# Tuning a nanobody against a DUF2442 protein

The starting design is a 120-residue nanobody (VHH) set against a strand-and-helix surface of a DUF2442 domain-containing protein from Chloroflexota. All structures and binding outcomes here come from computation, not measurement.

Target sequence, possibly a single domain: MYKLVDIISAQIIKEFQVHLIFEDGTEGIIDLEHHLEGSALEPLRRDRRLFESMRVDPQAGTIVWDNGADIAQDTLYDEIKTMSVTPA

Starting nanobody: EVQLVESGGGLVQPGGSLRLSCAASGFTGILLAMAWFRQAPGKEREFVAESIIPRPPKYGASVVGRFTMSRDDSKNTVYLQMNSLRAEDTAVYYCAAAVYRGPGGEYDYWGQGTLVTVSS

Structure prediction before any mutation:
Amino acid sequence: MYKLVDIISAQIIKEFQVHLIFEDGTEGIIDLEHHLEGSALEPLRRDRRLFESMRVDPQAGTIVWDNGADIAQDTLYDEIKTMSVTPA
Amino acid sequence: EVQLVESGGGLVQPGGSLRLSCAASGFTGILLAMAWFRQAPGKEREFVAESIIPRPPKYGASVVGRFTMSRDDSKNTVYLQMNSLRAEDTAVYYCAAAVYRGPGGEYDYWGQGTLVTVSS
């Protein structure tokens, strides 16, 4: 039995770095820049006002933007849990 | 891995001031949380102050109004300004950090400590 952990708070710190709080109390600061690829997400890299439309959608349990883009909460949760590992 | 080094401890008279520093290395991102704890001989470790971005600093009841925590974003360094020092502030002061915080709210990285002695 698996439980999806929803995002309950998101705040832009600077550039593409975002502070996230999940419903289980997990929190961290994540750099979203490497996610900003493909037709839906790449526009967020170039349009600062669009990126700043970022908000939590309580029904989806994740962050969304005005153009309809989102990033899955389990992707972000797993990434936060592994951030202390130094790349090779 | 994250490594923390405290400095600035020493001997000071009651009513005096000291400024402690804690430099973090081994992490290139923004550290979510950094904190100060202290431990006097024969006592349990006591919470002093914490900074969890983006929240304002929090302080332990015994030091609120006298100690100020600040952060230098350009250096991954935090400071503890200790004013109106008292004999009971004598302790080894430890810096602690977390890259992220889980439900338990624990700190994963700890420095070696710096000794502060408040004595006439």
């Amino acid at each position: 039995m698996y439980k999806l952990v929803d995002i309950i708070s998101a705040q832009i710190i600077k550039e593409f770095q975002v502070h996230l709080i999940f419903e289980d109390g997990t929190e961290g600061i994540i750099d979203l820049e490497h996610h900003l690829e493909g037709s839906a997400l790449e526009p967020l890299r170039r349009d600062r006002r669009l990126f700043e439309s970022m908000r939590v959608d309580p029904q989806a349990g994740t962050i969304v933007w005005d153009n309809g883009a989102d990033i899955a909460q389990d992707t972000l949760y797993d990434e936060i849990k592994t951030m202390s590992v130094t790349p090779a | 891995e994250v490594q923390l080094v405290e400095s600035g401890g020493g001997l000071v008279q009651p009513g005096g001031s000291l400024r402690l520093s804690c430099a973090a290395s081994g992490f290139t991102g923004i550290l979510l949380a950094m904190a100060w704890f202290r431990q006097a001989p024969g006592k349990e470790r006591e919470f002093v102050a914490e900074s969890i971005i983006p929240r304002p600093p929090k302080y332990g009841a015994s030091v609120v109004g006298r100690f100020t925590m600040s952060r230098d974003d350009s250096k991954n360094t935090v400071y503890l300004q200790m004013n109106s020092l008292r004999a009971e502030d004598t302790a080894v002061y430890y810096c602690a950090a977390a890259v992220y915080r889980g439900p338990g709210g624990e700190y994963d990285y700890w420095g070696q400590g710096t000794l502060v002695t408040v004595s006439s």

Numbering is sequential along each chain, with no antibody scheme. In the nanobody's CDR1, Ile30 rests on target Gln17 and Ile29, and Leu32 covers the target strand from Glu27 to Ile29. In CDR2, Ile53 lies against target Ile13 and Ile29 and hydrogen-bonds through its backbone to His19. Pro54 meets target Gln11 and His19, and Arg55 forms a salt bridge with target Glu27.

In CDR3, Val99 sits on the target's helical Met83 and Ser84, and Tyr100 on its Ile80 and Lys81. Arg101 pairs backbone to backbone with target Glu27, and Pro103 touches target Asp24.

Each candidate mutates the nanobody and is compared with the incumbent, the best design so far.

## R55N/Y100V

Q: What does R55N/Y100V do to the starting design?

A: Predicted affinity is lower. Neutral Asn55 cannot keep the salt bridge to target Glu27. The smaller Val100 holds target Ile80 but trades Lys81 for Met83. The pose shifts, and Val99 leaves target Ser84.

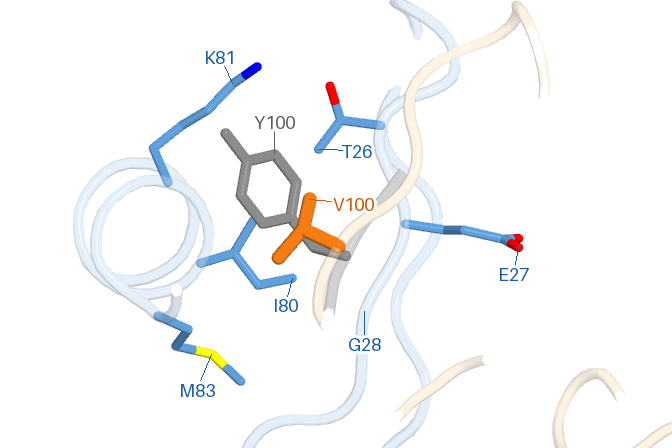
Y100V beside target Ile80, Lys81 and Met83, with the old side chain gray, the new one orange and target residues blue. The close-ups each come from a single predicted structure, whose polar contacts are dashed; the discussion ignores those that don't recur across predictions.

## L32F/P103A

Q: How does L32F/P103A fare?

A: The modelled interaction gets much weaker, and no reliable pose emerges. Phenylalanine may be too bulky where Leu32 fitted against target Gly28, while alanine may loosen the loop beside target Asp24.

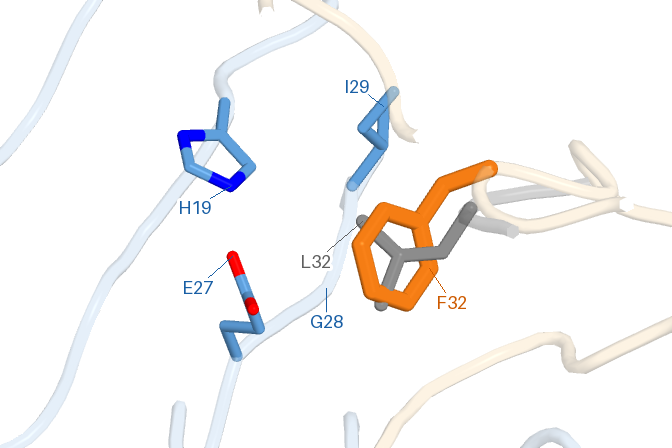
L32F with target His19, Glu27, Gly28 and Ile29.

## P54G/V99Q

Q: What follows from P54G/V99Q?

A: Predicted affinity is far lower. Without the proline ring, Gly54 loses target Gln11 and His19. Polar Gln99 only grazes target Met83 and Ser84, where valine had packed. Leu32 also exchanges target Gly28 for His19.

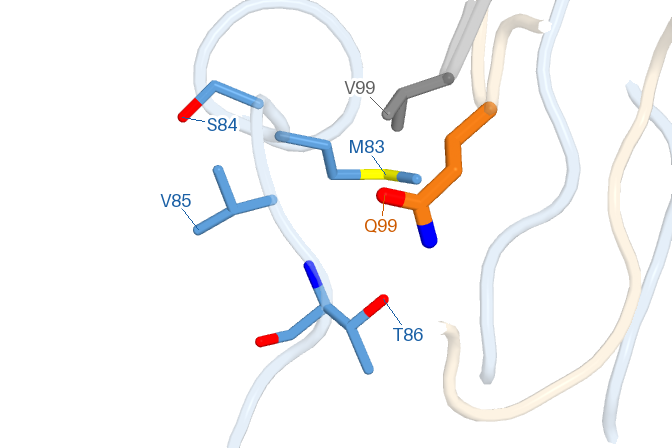
V99Q near target Met83, Ser84 and Val85.

## I30L/I53A

Q: Where does I30L/I53A lead?

A: To a weaker modelled interaction. Leu30 keeps target Ile29 but misses Gln17. Ala53 retains the backbone bond to target His19 yet no longer reaches Ile13 or Ile29, suggesting that this greasy patch needs a longer side chain.

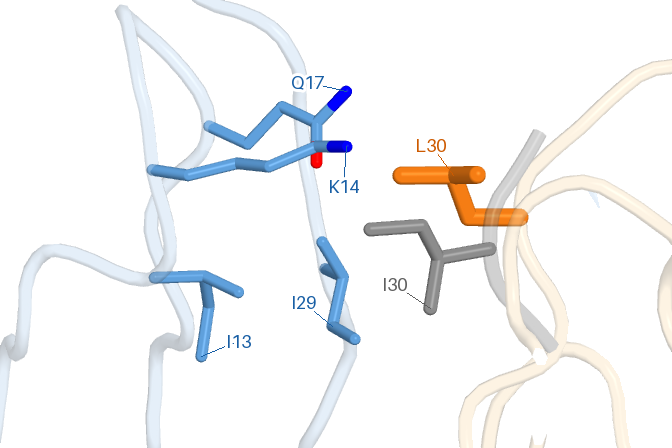
I30L among target Ile13, Lys14, Gln17 and Ile29.

## L32N/I53E

Q: What is the effect of L32N/I53E?

A: Predicted affinity ends up much lower, with no trustworthy placement. Both original residues lay on target Ile29. Covering that hydrocarbon with an amide and a carboxylate probably strips them of water without supplying polar partners.

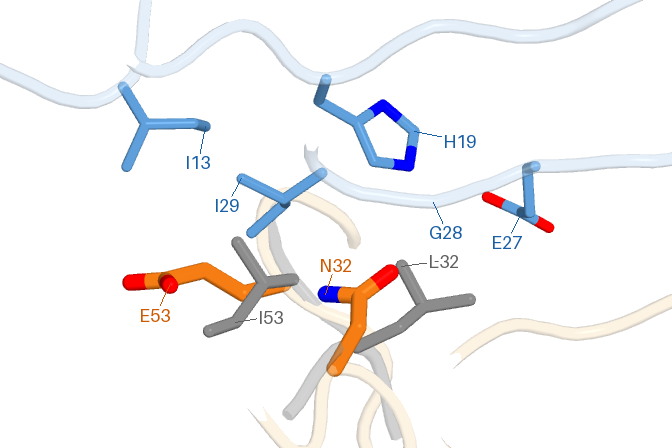
L32N/I53E with target Ile13, His19 and Glu27 to Ile29.

## L32F/Y100F

Q: How does L32F/Y100F compare?

A: The modelled interaction is far weaker, and the pose is uncertain. Phe100 removes only a hydroxyl from the ring against the target helix. Phe32 has now accompanied two lost poses, making it the likelier cause, though it is not tested alone.

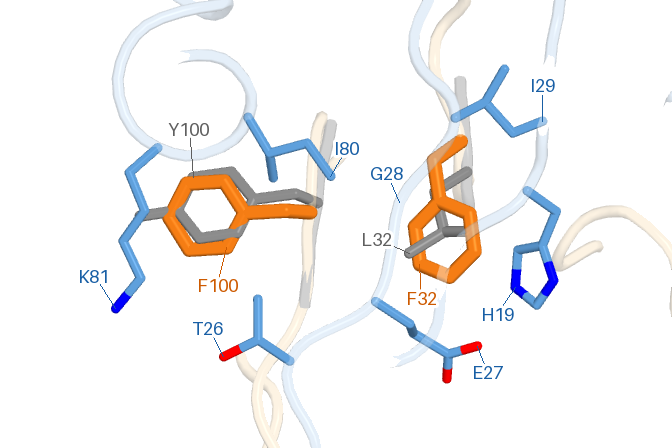
L32F/Y100F with target Glu27 to Ile29, Ile80 and Lys81.

## R55K/Y100N

Q: What happens with R55K/Y100N?

A: Much lower affinity is predicted, and no dependable pose is found. Lysine keeps the charge facing target Glu27 but lacks arginine's forked hydrogen-bonding tip. Asparagine gives up the broad ring that covered target Ile80 and Lys81.

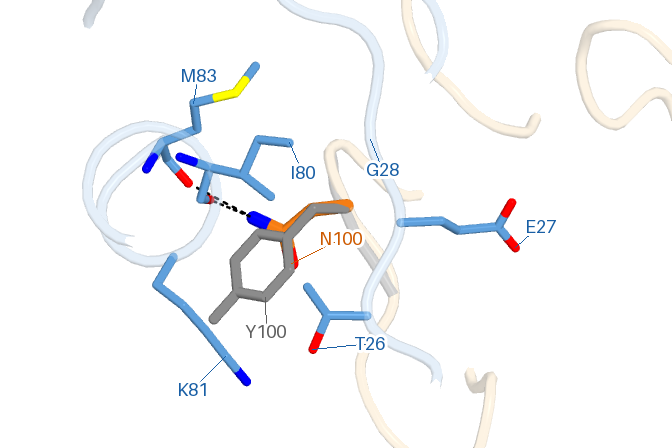
Y100N near target Thr26, Ile80 and Lys81.

## I52V/G102Q

Q: What does I52V/G102Q change?

A: The modelled interaction gets stronger. In CDR2, Val52 only brushes target Glu27, as isoleucine did. In CDR3, Gly102 skimmed target Gly25 and Thr26, whereas Gln102 has a side chain to lay against Thr26, and Pro103 gains target Gly25. That added packing may explain the gain, though the mutations are not separated. Both carry forward in the new incumbent.

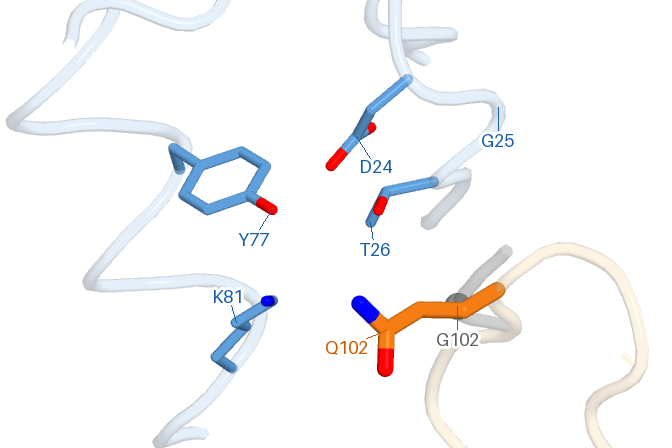
G102Q beside target Asp24, Gly25 and Thr26.

## I53H/Y109V

Q: How does the incumbent take I53H/Y109V?

A: Its predicted affinity becomes far lower. His53 keeps target Ile29 and the backbone bond to His19 but loses Ile13, perhaps because a flat, polar ring fits poorly between isoleucines. Val109 in CDR3 drops tyrosine's faint contact with target Ser84, and the pose moves.

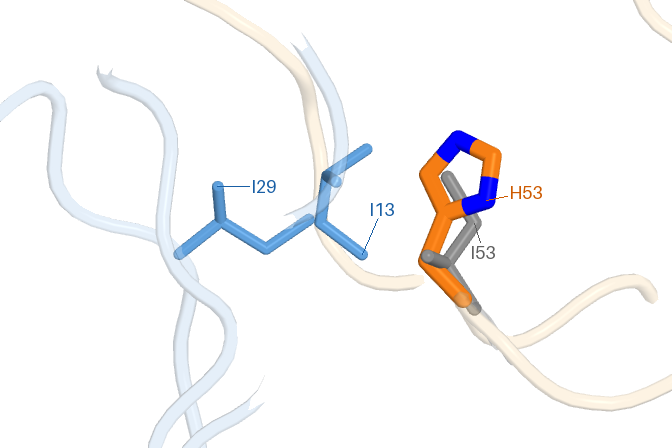
I53H with target Ile13 and Ile29.

## R101F/Y109F

Q: What comes of R101F/Y109F?

A: Predicted affinity is higher. Phe101 preserves the backbone pairing with target Glu27 and now also packs against that residue, plausibly along its carbon stem. Phe109 makes no lasting target contact, which points to position 101 without proving it.

Pro54 gains target Ile13, while Gln102 and Pro103 lose their hold on target Thr26 and Gly25. Both mutations join the incumbent, whose Tyr100 spans target Thr26, Ile80, Lys81 and Ser84.

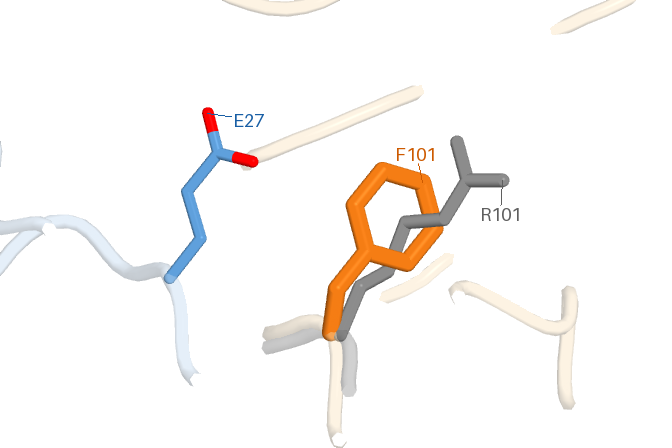
R101F next to target Glu27.

## Y100F/P103V

Q: What difference does Y100F/P103V make?

A: The modelled interaction gets weaker. Phe100 keeps target Ile80 and Lys81 but loses Thr26 and Ser84, so the hydroxyl may extend the ring's reach. Val103 only skims target Asp24, where proline packed, and Phe101 stops packing on target Glu27.

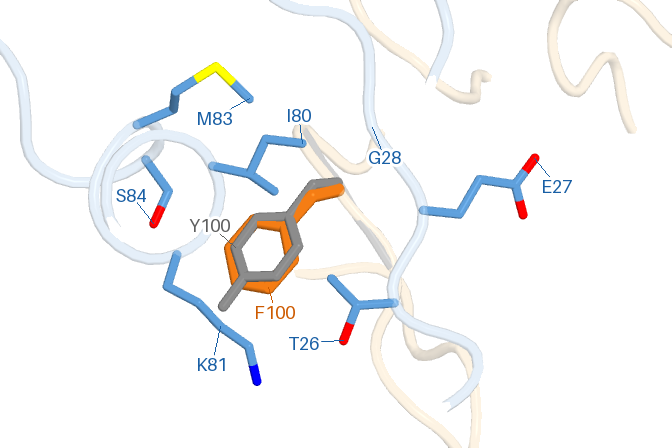
Y100F with target Thr26, Ile80, Lys81 and Ser84.

## F27Y/Y100G

Q: How does F27Y/Y100G turn out?

A: With far lower predicted affinity. The nanobody's CDR1 position 27 stays marginal to the interface. Gly100 replaces all the tyrosine's packing with a backbone hydrogen bond to target Ser84. Gln102 gains packing and a hydrogen bond at target Lys81, apparently too little to replace the ring.

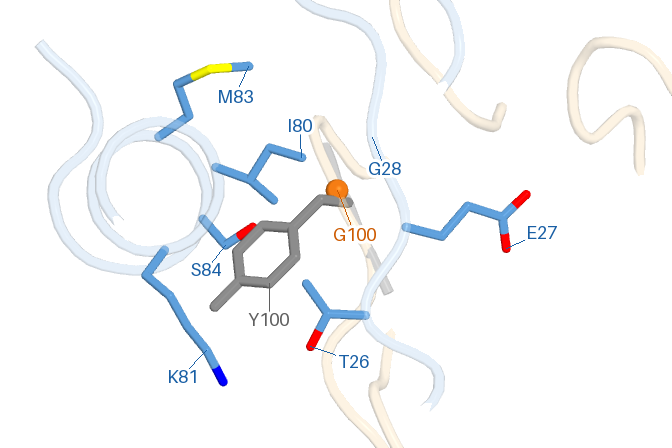
Y100G with target Thr26, Ile80, Lys81 and Ser84.

## F27L/I53S

Q: What does F27L/I53S bring?

A: A much weaker modelled interaction. The nanobody's Leu27 loses only a glancing contact with target Met83. Small, polar Ser53 probably costs more, giving up the packing on target Ile13 and Ile29 and the backbone bond to His19.

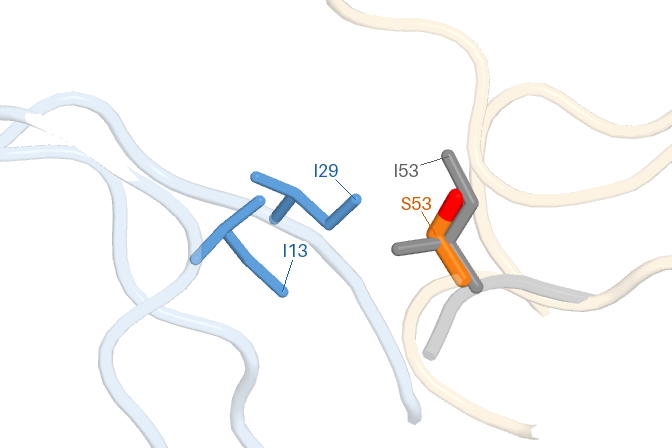
I53S with target Ile13 and Ile29.

## L32N/R55N

Q: What is the result of L32N/R55N?

A: Predicted affinity is much lower, and the nanobody has no convincing pose. Both mutations remove features that engaged target Glu27: leucine's packing and arginine's charge. An earlier candidate with Asn55 still docked, which casts suspicion on Asn32 or the combination.

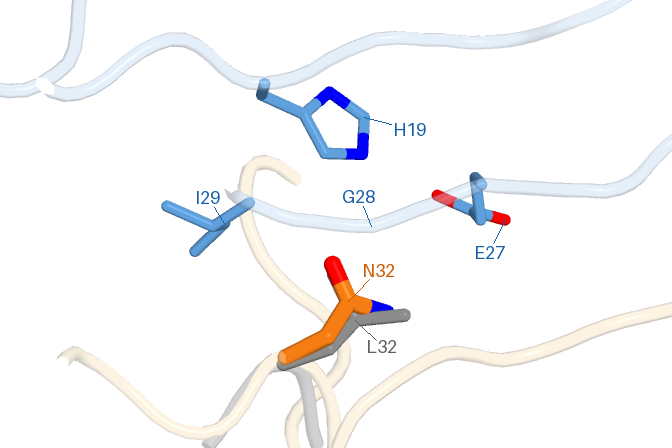
L32N with target His19 and Glu27 to Ile29.

## P54D/Y100N

Q: How does P54D/Y100N perform?

A: The modelled interaction gets far weaker. Asp54 hydrogen-bonds to target His19 but abandons proline's packing. Asn100 bonds to the backbone of target Ile80 and packs on that residue alone. Ile30, Leu32 and Ile53 each lose a packing partner too, although the latter two gain target His19. New hydrogen bonds seem a poor exchange for the lost nonpolar cover.

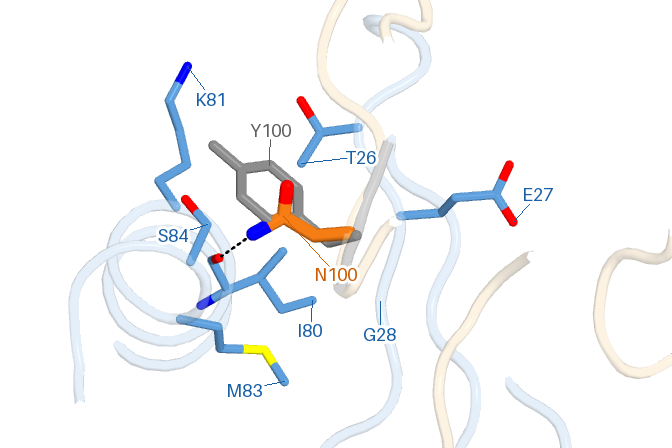
Y100N with target Thr26, Ile80, Lys81 and Ser84.

## L32K/P54L

Q: What does L32K/P54L yield?

A: Far lower predicted affinity, with the pose unresolved. Lys32 might have paired with target Glu27, but it also puts a charge by Gly28 and Ile29. Leu54 remains hydrophobic yet lacks proline's backbone constraint.

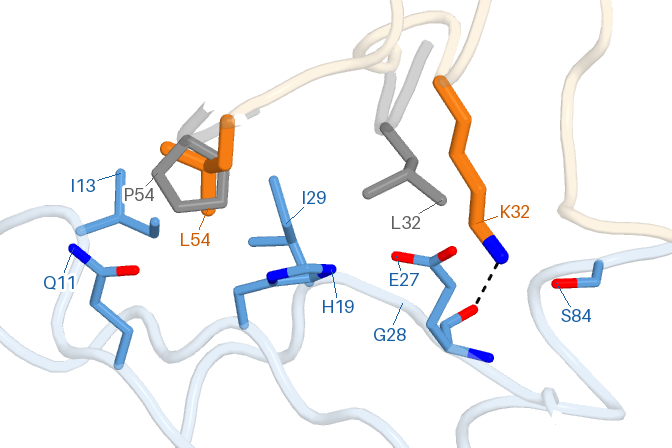
L32K/P54L with target Gln11, Ile13, His19 and Glu27 to Ile29.

## G29Y/P54F

Q: Where does G29Y/P54F stand?

A: Its modelled interaction is much weaker. The nanobody's Tyr29 in CDR1 adds packing on target Gln17 and Met83, and Phe54 keeps all of proline's partners. Ile30 moves from target Gln17 to Lys14, and Leu32 loses target Gly28. These contacts do not explain so large a drop; replacing glycine and proline may strain the loops.

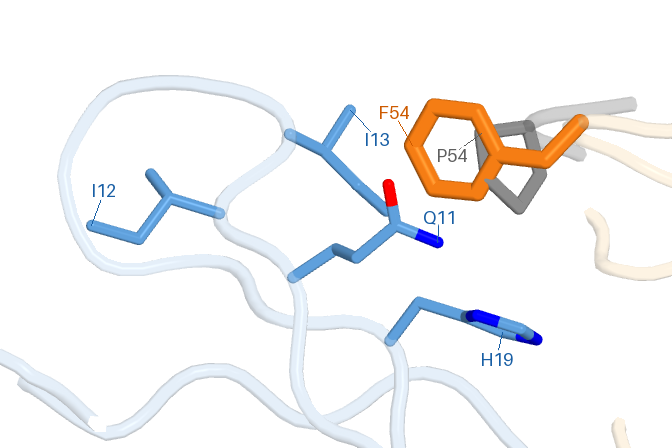
P54F with target Gln11, Ile13 and His19.

## I30Y/Y100M

Q: What does I30Y/Y100M produce?

A: A far weaker modelled interaction, with no settled pose. Tyrosine may be too large for the space Ile30 filled against target Gln17 and Ile29. Flexible methionine lacks the flat ring and hydroxyl with which Tyr100 spanned target Thr26 and the helix. Either mutation could be responsible.

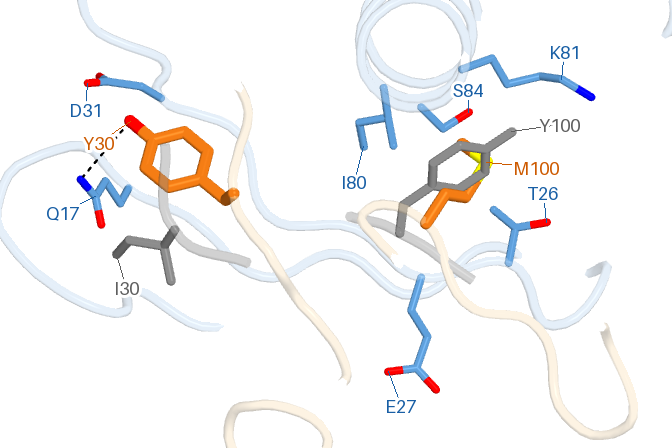
I30Y/Y100M with target Gln17, Thr26, Ile80, Lys81 and Ser84.

## P54F/F101R

Q: What is seen with P54F/F101R?

A: Predicted affinity is again far lower. Phe54 meets the same target residues as proline, but Leu32 slips off target Ile29. Restored Arg101 keeps the backbone pairing with target Glu27 and loses the packing. Both Phe54 candidates disturb Leu32, hinting that the larger ring unsettles the fit.

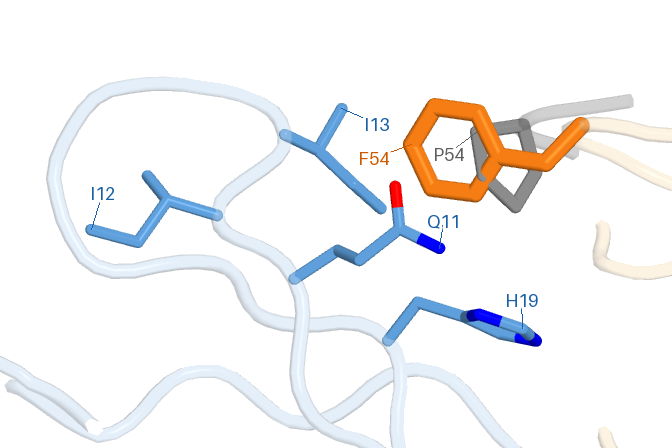
P54F beside target Gln11, Ile12, Ile13 and His19.

## What the predictions favor

The best design overall is I52V/R101F/G102Q/Y109F. Its predicted affinity is higher than the starting design's, and its interface is modelled with moderate confidence.

Final nanobody: EVQLVESGGGLVQPGGSLRLSCAASGFTGILLAMAWFRQAPGKEREFVAESVIPRPPKYGASVVGRFTMSRDDSKNTVYLQMNSLRAEDTAVYYCAAAVYFQPGGEYDFWGQGTLVTVSS

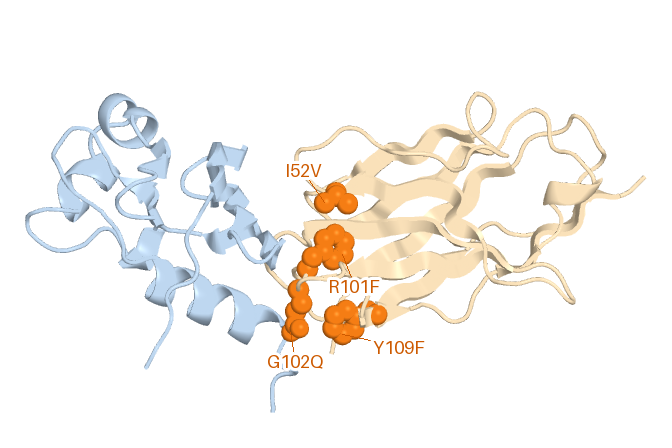
The whole final complex, with the target pale blue, the binder pale orange and side chains that differ from the start as orange spheres.

Because mutations come in pairs, preferences at single positions are inferences. The predictions favor branched aliphatic side chains, Ile30, Leu32 and Ile53, around target Ile29, with compact, rigid Pro54 against target Gln11, Ile13 and His19. Target Glu27 is best served by a salt bridge from Arg55 plus backbone pairing and packing from Phe101. The target helix suits nonpolar Val99 and the full ring and hydroxyl of Tyr100, while Pro103 covers target Asp24.

They disfavor aromatic, polar or charged residues at nanobody position 32, small or polar ones at 53, replacing Pro54, and trading Tyr100's broad packing for a hydrogen bond.